A binder for this site on a gamma-glutamylcyclotransferase family protein from Eubacteriales faced a problem of mixed chemistry. Aromatic and aliphatic side chains lay among serines, arginines and a histidine, on a surface assembled from helices, loops and a strand. Covering nonpolar groups generally favors association, but polar groups buried along with them lose their water and need new partners.

The target sequence was: MKLYIAYGSNLNVEQMKHRCPTAKLVGTGTLENCILDFRCMSSLAFATIHSKVGHYVPVAYWEIDRTAEYTLDVYEGYPRLYDKQLLPITKDGKTQKAIIYVMNELATPGLPSRSYVQTIYKGYLDLGLNVKDLEKICENCGFSLRDML

The starting design, a minibinder of 79 residues, was: QEETYRLTRSQARYLAILAQQLAQNGNEDAEELVRKLAEALARQAARGGEDDDEPVVTVSLDELRRVVSEEEILAVLRE

Computed backbone of the complex, before any changes:
Amino acid sequence: MKLYIAYGSNLNVEQMKHRCPTAKLVGTGTLENCILDFRCMSSLAFATIHSKVGHYVPVAYWEIDRTAEYTLDVYEGYPRLYDKQLLPITKDGKTQKAIIYVMNELATPGLPSRSYVQTIYKGYLDLGLNVKDLEKICENCGFSLRDML
Amino acid sequence: QEETYRLTRSQARYLAILAQQLAQNGNEDAEELVRKLAEALARQAARGGEDDDEPVVTVSLDELRRVVSEEEILAVLRE
Repeated sequence: MKLYIAYGSNLNVEQMKHRCPTAKLVGTGTLENCILDFRCMSSLAFATIHSKVGHYVPVAYWEIDRTAEYTLDVYEGYPRLYDKQLLPITKDGKTQKAIIYVMNELATPGLPSRSYVQTIYKGYLDLGLNVKDLEKICENCGFSLRDML
Repeated sequence: QEETYRLTRSQARYLAILAQQLAQNGNEDAEELVRKLAEALARQAARGGEDDDEPVVTVSLDELRRVVSEEEILAVLRE
């Protein structure tokens, strides 16, 4: 069993259970010193993160098995679209590594679709994440969350 | 057309990347295709097979045309 960090559409509990029926939501939190933006490799933009001191990104933690990891690799287009990294996290005084998908550095800024943003927004509601954080992310990327909903 | 294609692991992975972009934008045909590809690829990986020449999934030309362009179909088949 491995830990997986979601920060985009896999915050949506219904979507994640559909994709990975064996996955277990184990908590939420924030990634410190990161920002989220939307980037594309071809035509459509999707969420990714970058290092940025003093900023944070709301996340969910999923416990996944090998089958779920194989499935996520497909949905994320690993290794072509997203790279897969191991990020150390500390929980209850115990340090463990969690899987996170981060988009290839060749990706350029782009506008996400309404449907994609709505999926992320539903994830924030499902998990009790602060919608103001998502609003700020959207503003920083040049669009209004309200206009997407 | 009733033409079908037996895709290798590399071809199925590339098709999934193309289809996932539309699936995440609400395209139901693309979502169904990505799920089919993901299930086949995960099953093959669980068996421990790494033979990239072995077909992992069959798709029809109709399935492909609902999701990707003719140029993209050719790119997948040449992968």

Nothing here rests on a measurement; every structure and every outcome was predicted.

At the start, the binder's first helix presented Ile17, Gln21, Gln24 and Asn25 to the target's loops and its strand residue Phe46. The second helix laid binder Val34, Ala38, Leu41 and Ala45 along target Tyr70, Thr71, Val74 and Tyr75. A script chose the swaps, and each mutant was compared with its parent, the best design up to that point.

## Mutant 1: p.Arg9Lys

The swap p.Arg9Lys, in the binder's first helix, left predicted binding essentially unchanged. Neither arginine nor lysine made a lasting contact with the target, and the positive charge was conserved, so there was probably little to disturb. The starting design remained the parent.

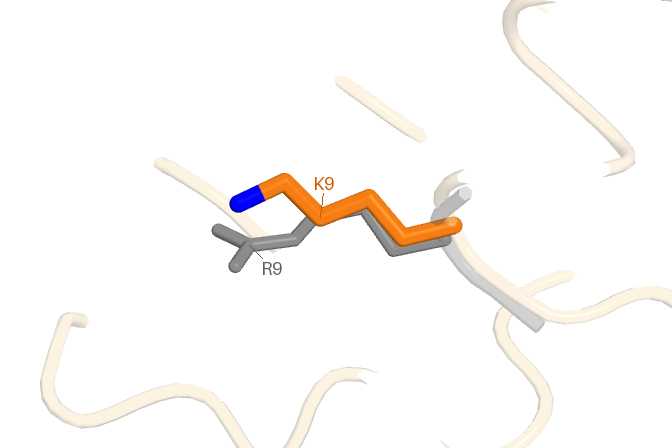
The p.Arg9Lys swap is shown with the old side chain gray and the new one orange; target residues, blue in close-ups, were too distant to be drawn here. Dashes in these pictures mark polar contacts in a single prediction; the text follows the consensus of the predictions, so the two can differ.

## Mutant 2: p.Gln21Lys, p.Gln24Glu and p.Gly26Asn

Computed binding went down sharply with p.Gln21Lys and p.Gln24Glu in the first helix and p.Gly26Asn in the following loop. Binder Lys21 still lay against target Phe46 but lacked the glutamine's hydrogen bond to target Ser42. Binder Glu24 also kept its Phe46 contact, and added a hydrogen bond to target Ser9, a salt bridge with Arg19 and contact with Tyr116.

Where the glycine had only grazed target Ser115, binder Asn26 rested on it and hydrogen-bonded to target Thr119. Binder Ala42 also settled against target Tyr70. The lost Ser42 bond or the replaced glycine may have outweighed these gains, but the swaps could not be judged separately, and the mutant was discarded.

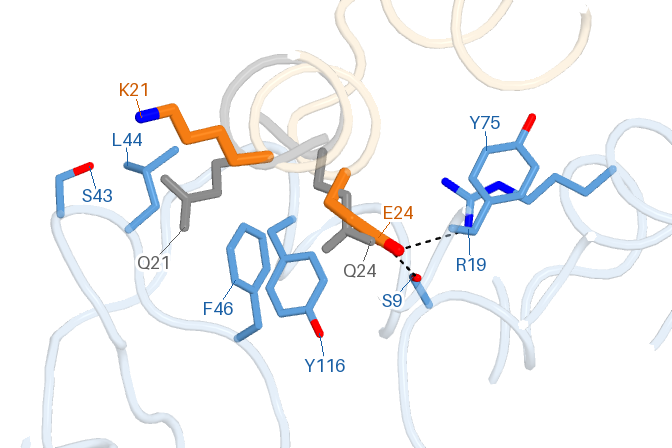
The p.Gln24Glu and p.Gln21Lys swaps are shown among target residues including Ser9, Arg19, Phe46 and Tyr116.

## Mutant 3: p.Gly26Tyr

On its own, p.Gly26Tyr greatly reduced predicted binding. The parent's loop glycine sat just within reach of target Ser115, whereas the mutant could not be placed reliably on the target. Glycine takes up little room and permits backbone angles that other residues resist, and either property may have mattered in this loop.

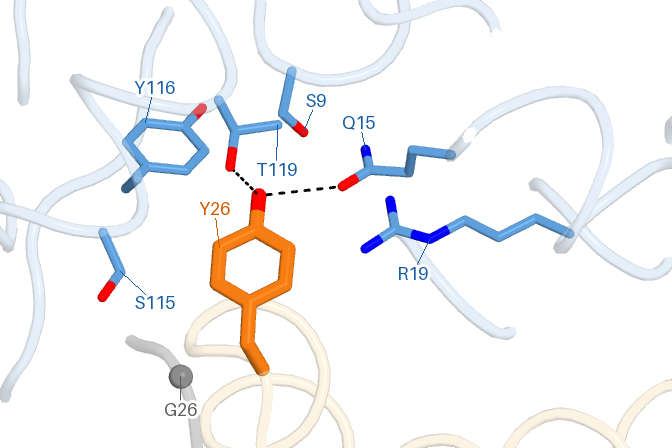
The p.Gly26Tyr swap is shown with target Ser9, Gln15, Arg19, Ser115, Tyr116 and Thr119.

## Mutant 4: p.Tyr14Phe, p.Gln24Met and p.Gly26Ala

Combining p.Tyr14Phe, p.Gln24Met and p.Gly26Ala sent computed binding far down. In the parent's first helix, Tyr14 had brushed target Arg80 and Gln24 had leaned on target Phe46; the mutant gave no dependable bound arrangement for comparison. Like the previous two mutants, it lacked Gly26, which suggested a shared cause, although the loss of polar groups at binder positions 14 and 24 could also have contributed.

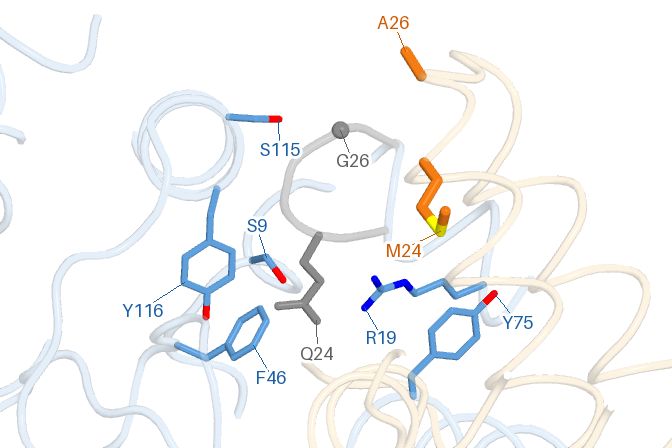
The p.Gln24Met and p.Gly26Ala swaps are overlaid on the parent's pose, near target residues including Arg19, Phe46 and Ser115.

## Mutant 5: p.Ala38Ile, p.Ala45Gly and p.Ala46Val

Predicted binding was severely reduced by the second-helix swaps p.Ala38Ile, p.Ala45Gly and p.Ala46Val. Binder Ala38 had nestled against target Thr71 and Val74, and binder Ala45 against target Tyr70, while Ala46 had no regular partner. The mutant's placement was uncertain. Isoleucine might have crowded a close fit, and glycine both removes a methyl group and tends to loosen helices, but no single swap could be blamed.

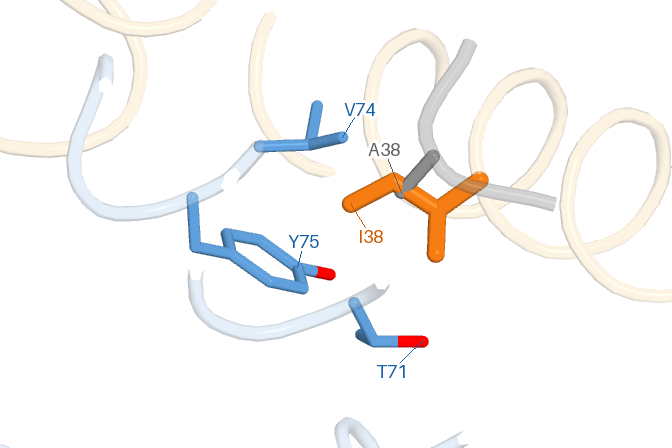
The p.Ala38Ile swap is shown beside target Thr71, Val74 and Tyr75.

## Mutant 6: p.Val34Lys

With p.Val34Lys in the second helix, computed binding went down steeply. The valine had lain against target Tyr75, and no trustworthy complex emerged with lysine. A compact hydrocarbon suits an aromatic neighbor, whereas a long chain ending in a charge was probably costly to accommodate there.

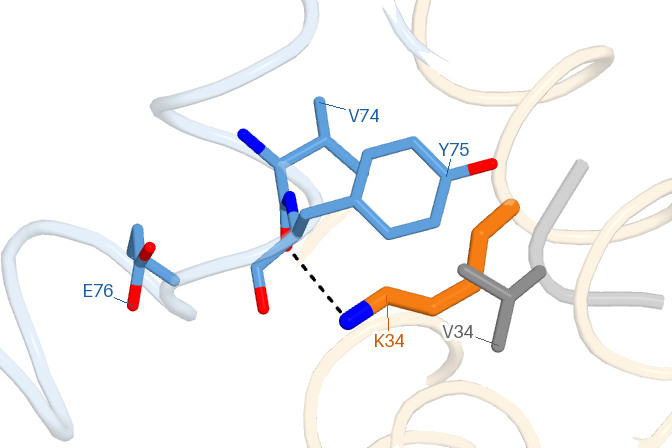
The p.Val34Lys swap is shown with target Val74, Tyr75 and Glu76.

## Mutant 7: p.Asn25Gln

Lengthening a first-helix amide through p.Asn25Gln reduced predicted binding. Binder Asn25 had touched target Leu44 and Ser113 and hydrogen-bonded to the serine. Glutamine kept the Leu44 contact but gave up Ser113, forming a backbone hydrogen bond with target Ser115 instead. The extra methylene apparently spoiled the match to Ser113, and the parent kept its asparagine.

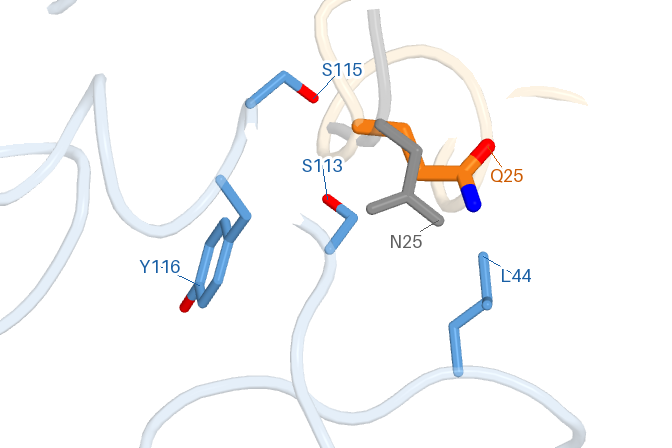
The p.Asn25Gln swap is shown among target Leu44, Ser113, Ser115 and Tyr116.

## Mutant 8: p.Ala42Val

Computed binding held about level after p.Ala42Val in the second helix. Alanine had only skimmed target Thr67, Tyr70 and Thr71, while valine made fuller contact with Tyr70 and Thr71. There seemed to be room for a larger group but no net reward for filling it, and the swap was not retained.

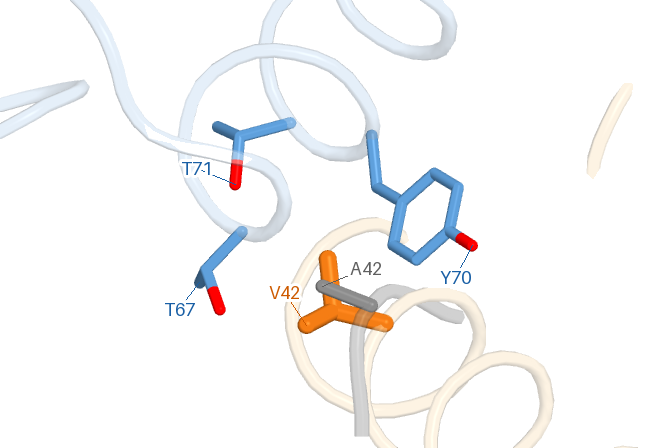
The p.Ala42Val swap is shown opposite target Thr67, Tyr70 and Thr71.

## Mutant 9: p.Ala38Phe

The swap p.Ala38Phe brought a large reduction in predicted binding. The alanine's methyl group had fitted against target Thr71 and Val74, and with phenylalanine the binder found no convincing position. Although the ring was nonpolar, it was probably too large for the space between the binder and target helices.

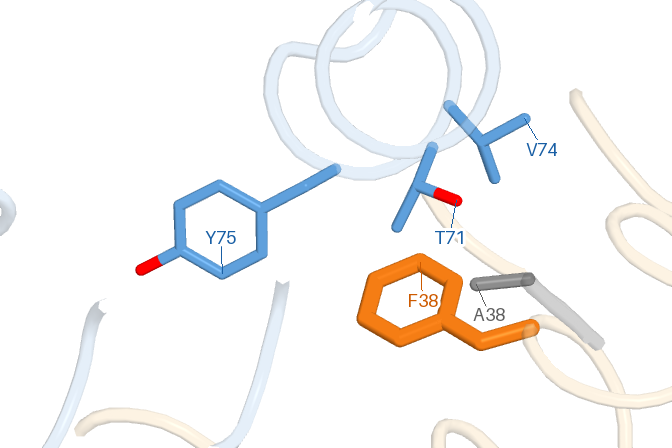
The p.Ala38Phe swap is shown with target Thr71, Val74 and Tyr75.

## Mutant 10: p.Ala38Asn

When p.Ala38Asn put a short amide at the same position, computed binding went far down. No reliable contacts replaced those of alanine with target Thr71 and Val74. Asparagine is much smaller than phenylalanine but still larger than alanine, and burying its polar end may have added to any crowding.

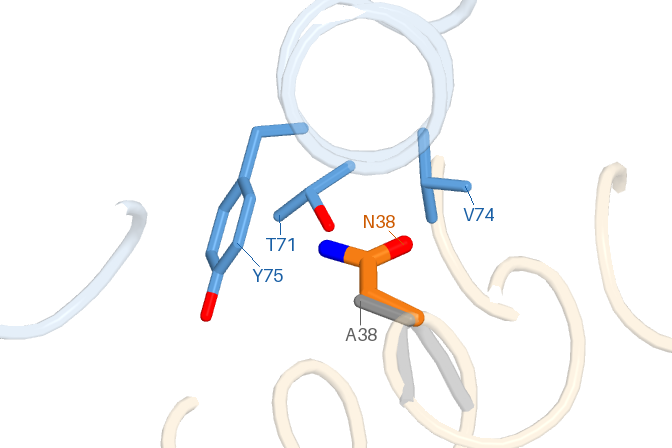
The p.Ala38Asn mutant is laid onto the parent's pose beside target Thr71, Val74 and Tyr75.

## Mutant 11: p.Ala38Gln

The longer amide introduced by p.Ala38Gln also reduced predicted binding greatly. Once more, the close approach to target Thr71 and Val74 gave way to an ill-defined complex. Added flexibility offered no rescue, which supported the inference that this position had little space. The starting design was still the parent.

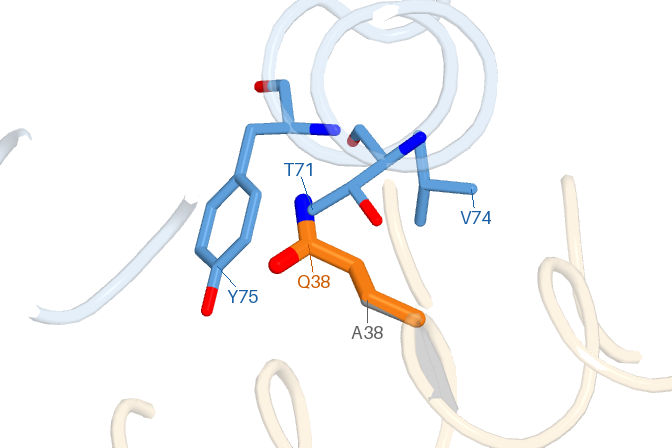
The p.Ala38Gln mutant is superimposed on the parent's pose, with target Thr71, Val74 and Tyr75.

## Mutant 12: p.Gln20Asn

Shortening a first-helix amide through p.Gln20Asn improved predicted binding. Glutamine had made only glancing contact with target Tyr75, but asparagine hydrogen-bonded to that residue's backbone. Elsewhere, binder Arg13 gained a hydrogen bond to the backbone of target Tyr78, and binder Ile17 reached target Leu81.

The shorter side chain plausibly placed its amide better, with less flexibility to surrender, and let the helix settle against the target. This mutant became the parent.

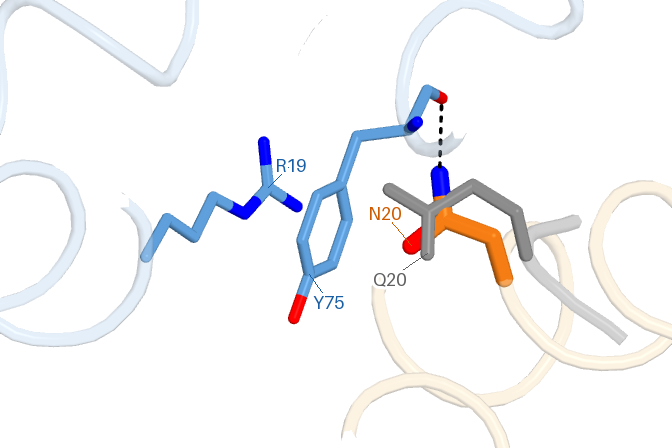
The p.Gln20Asn swap is shown with target Arg19 and Tyr75.

## Mutant 13: p.Gln24Glu

Computed binding went up with p.Gln24Glu alone. In this parent, binder Gln24 already hydrogen-bonded to target Ser9 and lay against target Phe46 and Tyr116. Glutamate, nearly identical in shape, preserved those contacts and added a salt bridge with target Arg19. The charge pairing probably explained the gain, which came even though binder Arg13 lost its bond to target Tyr78.

Glu24 was carried forward with Asn20. The same swap had been part of mutant 2, so its companions now looked the likelier cause of that loss, although the parents differed.

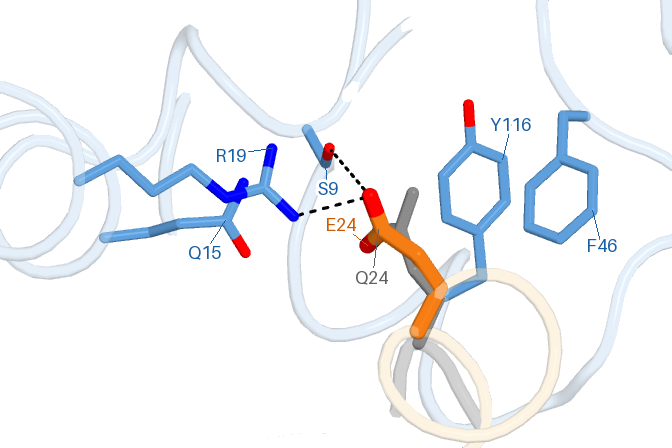
The p.Gln24Glu swap is shown among target Ser9, Gln15, Arg19, Phe46 and Tyr116.

## Mutant 14: p.Leu41Ala

Predicted binding was much reduced by p.Leu41Ala in the second helix. Leucine had pressed against target Val74, which alanine scarcely reached, and binder Ile17 also lost contact with target Leu81. Trimming the side chain probably uncovered nonpolar surface and may have shifted the binder's seating. Leu41 was kept.

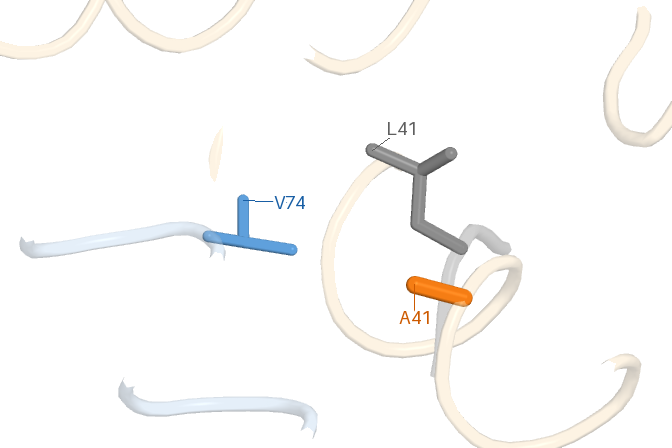
The p.Leu41Ala swap is shown facing target Val74.

## Mutant 15: p.Arg35Glu, p.Ala46Leu and p.Glu79Gln

Together, p.Arg35Glu and p.Ala46Leu in the second helix and p.Glu79Gln at the chain's end improved predicted binding. Binder Arg35, hydrogen-bonded to target His18 in the starting design, merely rested on it in this parent; Glu35 both touched and hydrogen-bonded to it. Binder Leu46 kept the contact that alanine now made with target Tyr70 and extended to target Thr67. Binder Gln79 replaced a salt bridge to target Arg80 with a hydrogen bond.

A better partner for the histidine and wider nonpolar coverage were both plausible reasons, but neither was isolated. All three swaps passed into the new parent.

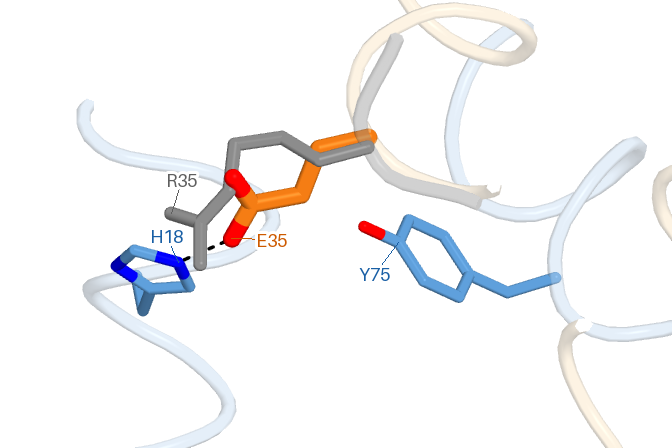
The p.Arg35Glu swap is shown with target His18 and Tyr75.

## Mutant 16: p.Asn25His

After p.Asn25His, computed binding went down. Histidine retained the asparagine's contact and hydrogen bond with target Ser113, and also met target Leu44 and Phe46. These contacts did not explain the loss, though both replacements tried here were larger than asparagine. The parent stood.

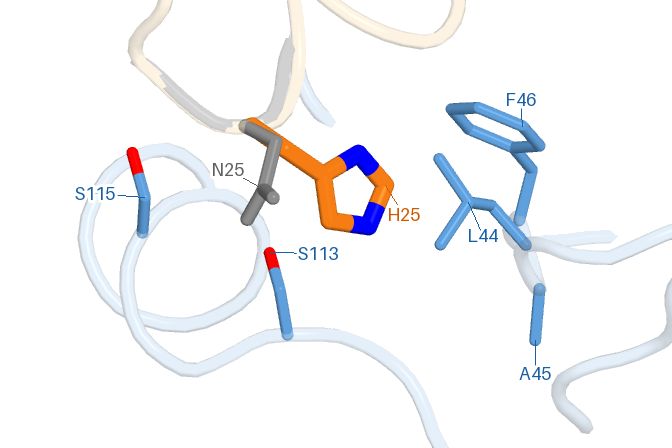
The p.Asn25His swap is shown among target Leu44, Ala45, Phe46, Ser113 and Ser115.

## Mutant 17: p.Leu41Tyr

The aromatic swap p.Leu41Tyr reduced predicted binding. Tyrosine maintained the leucine's contact with target Val74 and added target Tyr70, so the loss was not evident from the contacts. Taken with the alanine mutant, the result suggested that a medium-sized aliphatic group fitted best, and leucine stayed.

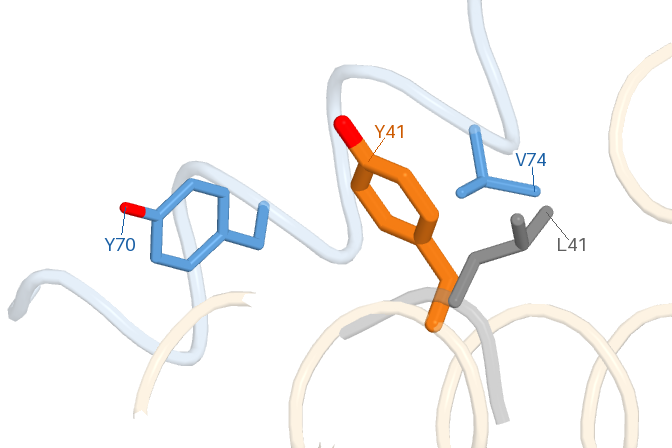
The p.Leu41Tyr swap is shown beside target Tyr70 and Val74.

## Mutant 18: p.Ala38Val

Computed binding went down with p.Ala38Val. In this parent, binder Ala38 sat against target Val74 and Tyr75, and valine touched target Thr71 as well. The penalty was milder than those of larger residues in the starting design, consistent with a tight space in which even modest bulk was unwelcome. The swap was rejected.

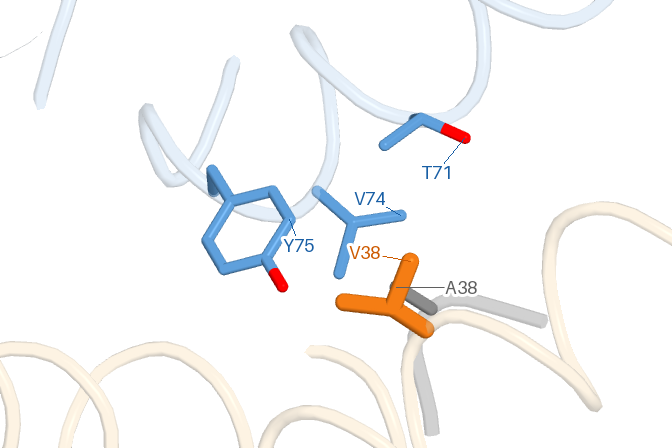
The p.Ala38Val swap is shown with target Thr71, Val74 and Tyr75.

## The resulting design

The best design overall was mutant 15, which carried p.Gln20Asn, p.Gln24Glu, p.Arg35Glu, p.Ala46Leu and p.Glu79Gln. Its predicted binding was greatly improved over the start, and its interface was modelled with confidence.

Its sequence was: QEETYRLTRSQARYLAILANQLAENGNEDAEELVEKLAEALARQALRGGEDDDEPVVTVSLDELRRVVSEEEILAVLRQ

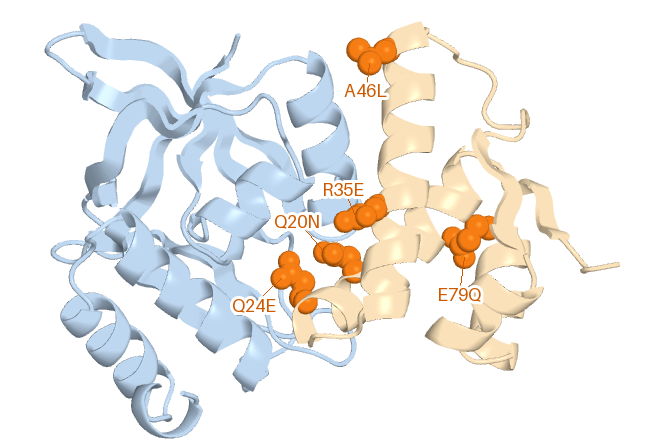
The whole final complex is shown with the target pale blue, the binder pale orange and the side chains that differ from the start as orange spheres.

On the binder's first helix, the predictions favored polar groups of the appropriate reach: Asn20 for the backbone of target Tyr75, an acidic Glu24 for target Arg19 and Ser9, and Asn25 for target Ser113. Binder Gln21, at target Ser42 and Phe46, and binder Ile17, at target Gly77, Arg80 and Leu81, also carried the interface, though neither was tested alone.

On the second helix, they favored nonpolar groups sized to the space: Val34 against target Tyr75, a small Ala38 against target Val74 and Tyr75, and Leu41 against target Val74. Binder Ala45 continued this surface at target Tyr70. Binder Glu35, Leu46 and Gln79 were supported only as a set.

The predictions argued against replacing the binder's loop Gly26, enlarging Asn25 or Ala38, putting lysine at position 34, or making Leu41 much smaller or aromatic. Extra contacts alone did not reliably improve computed binding; the favored side chains appeared to match their partners in length, volume and charge.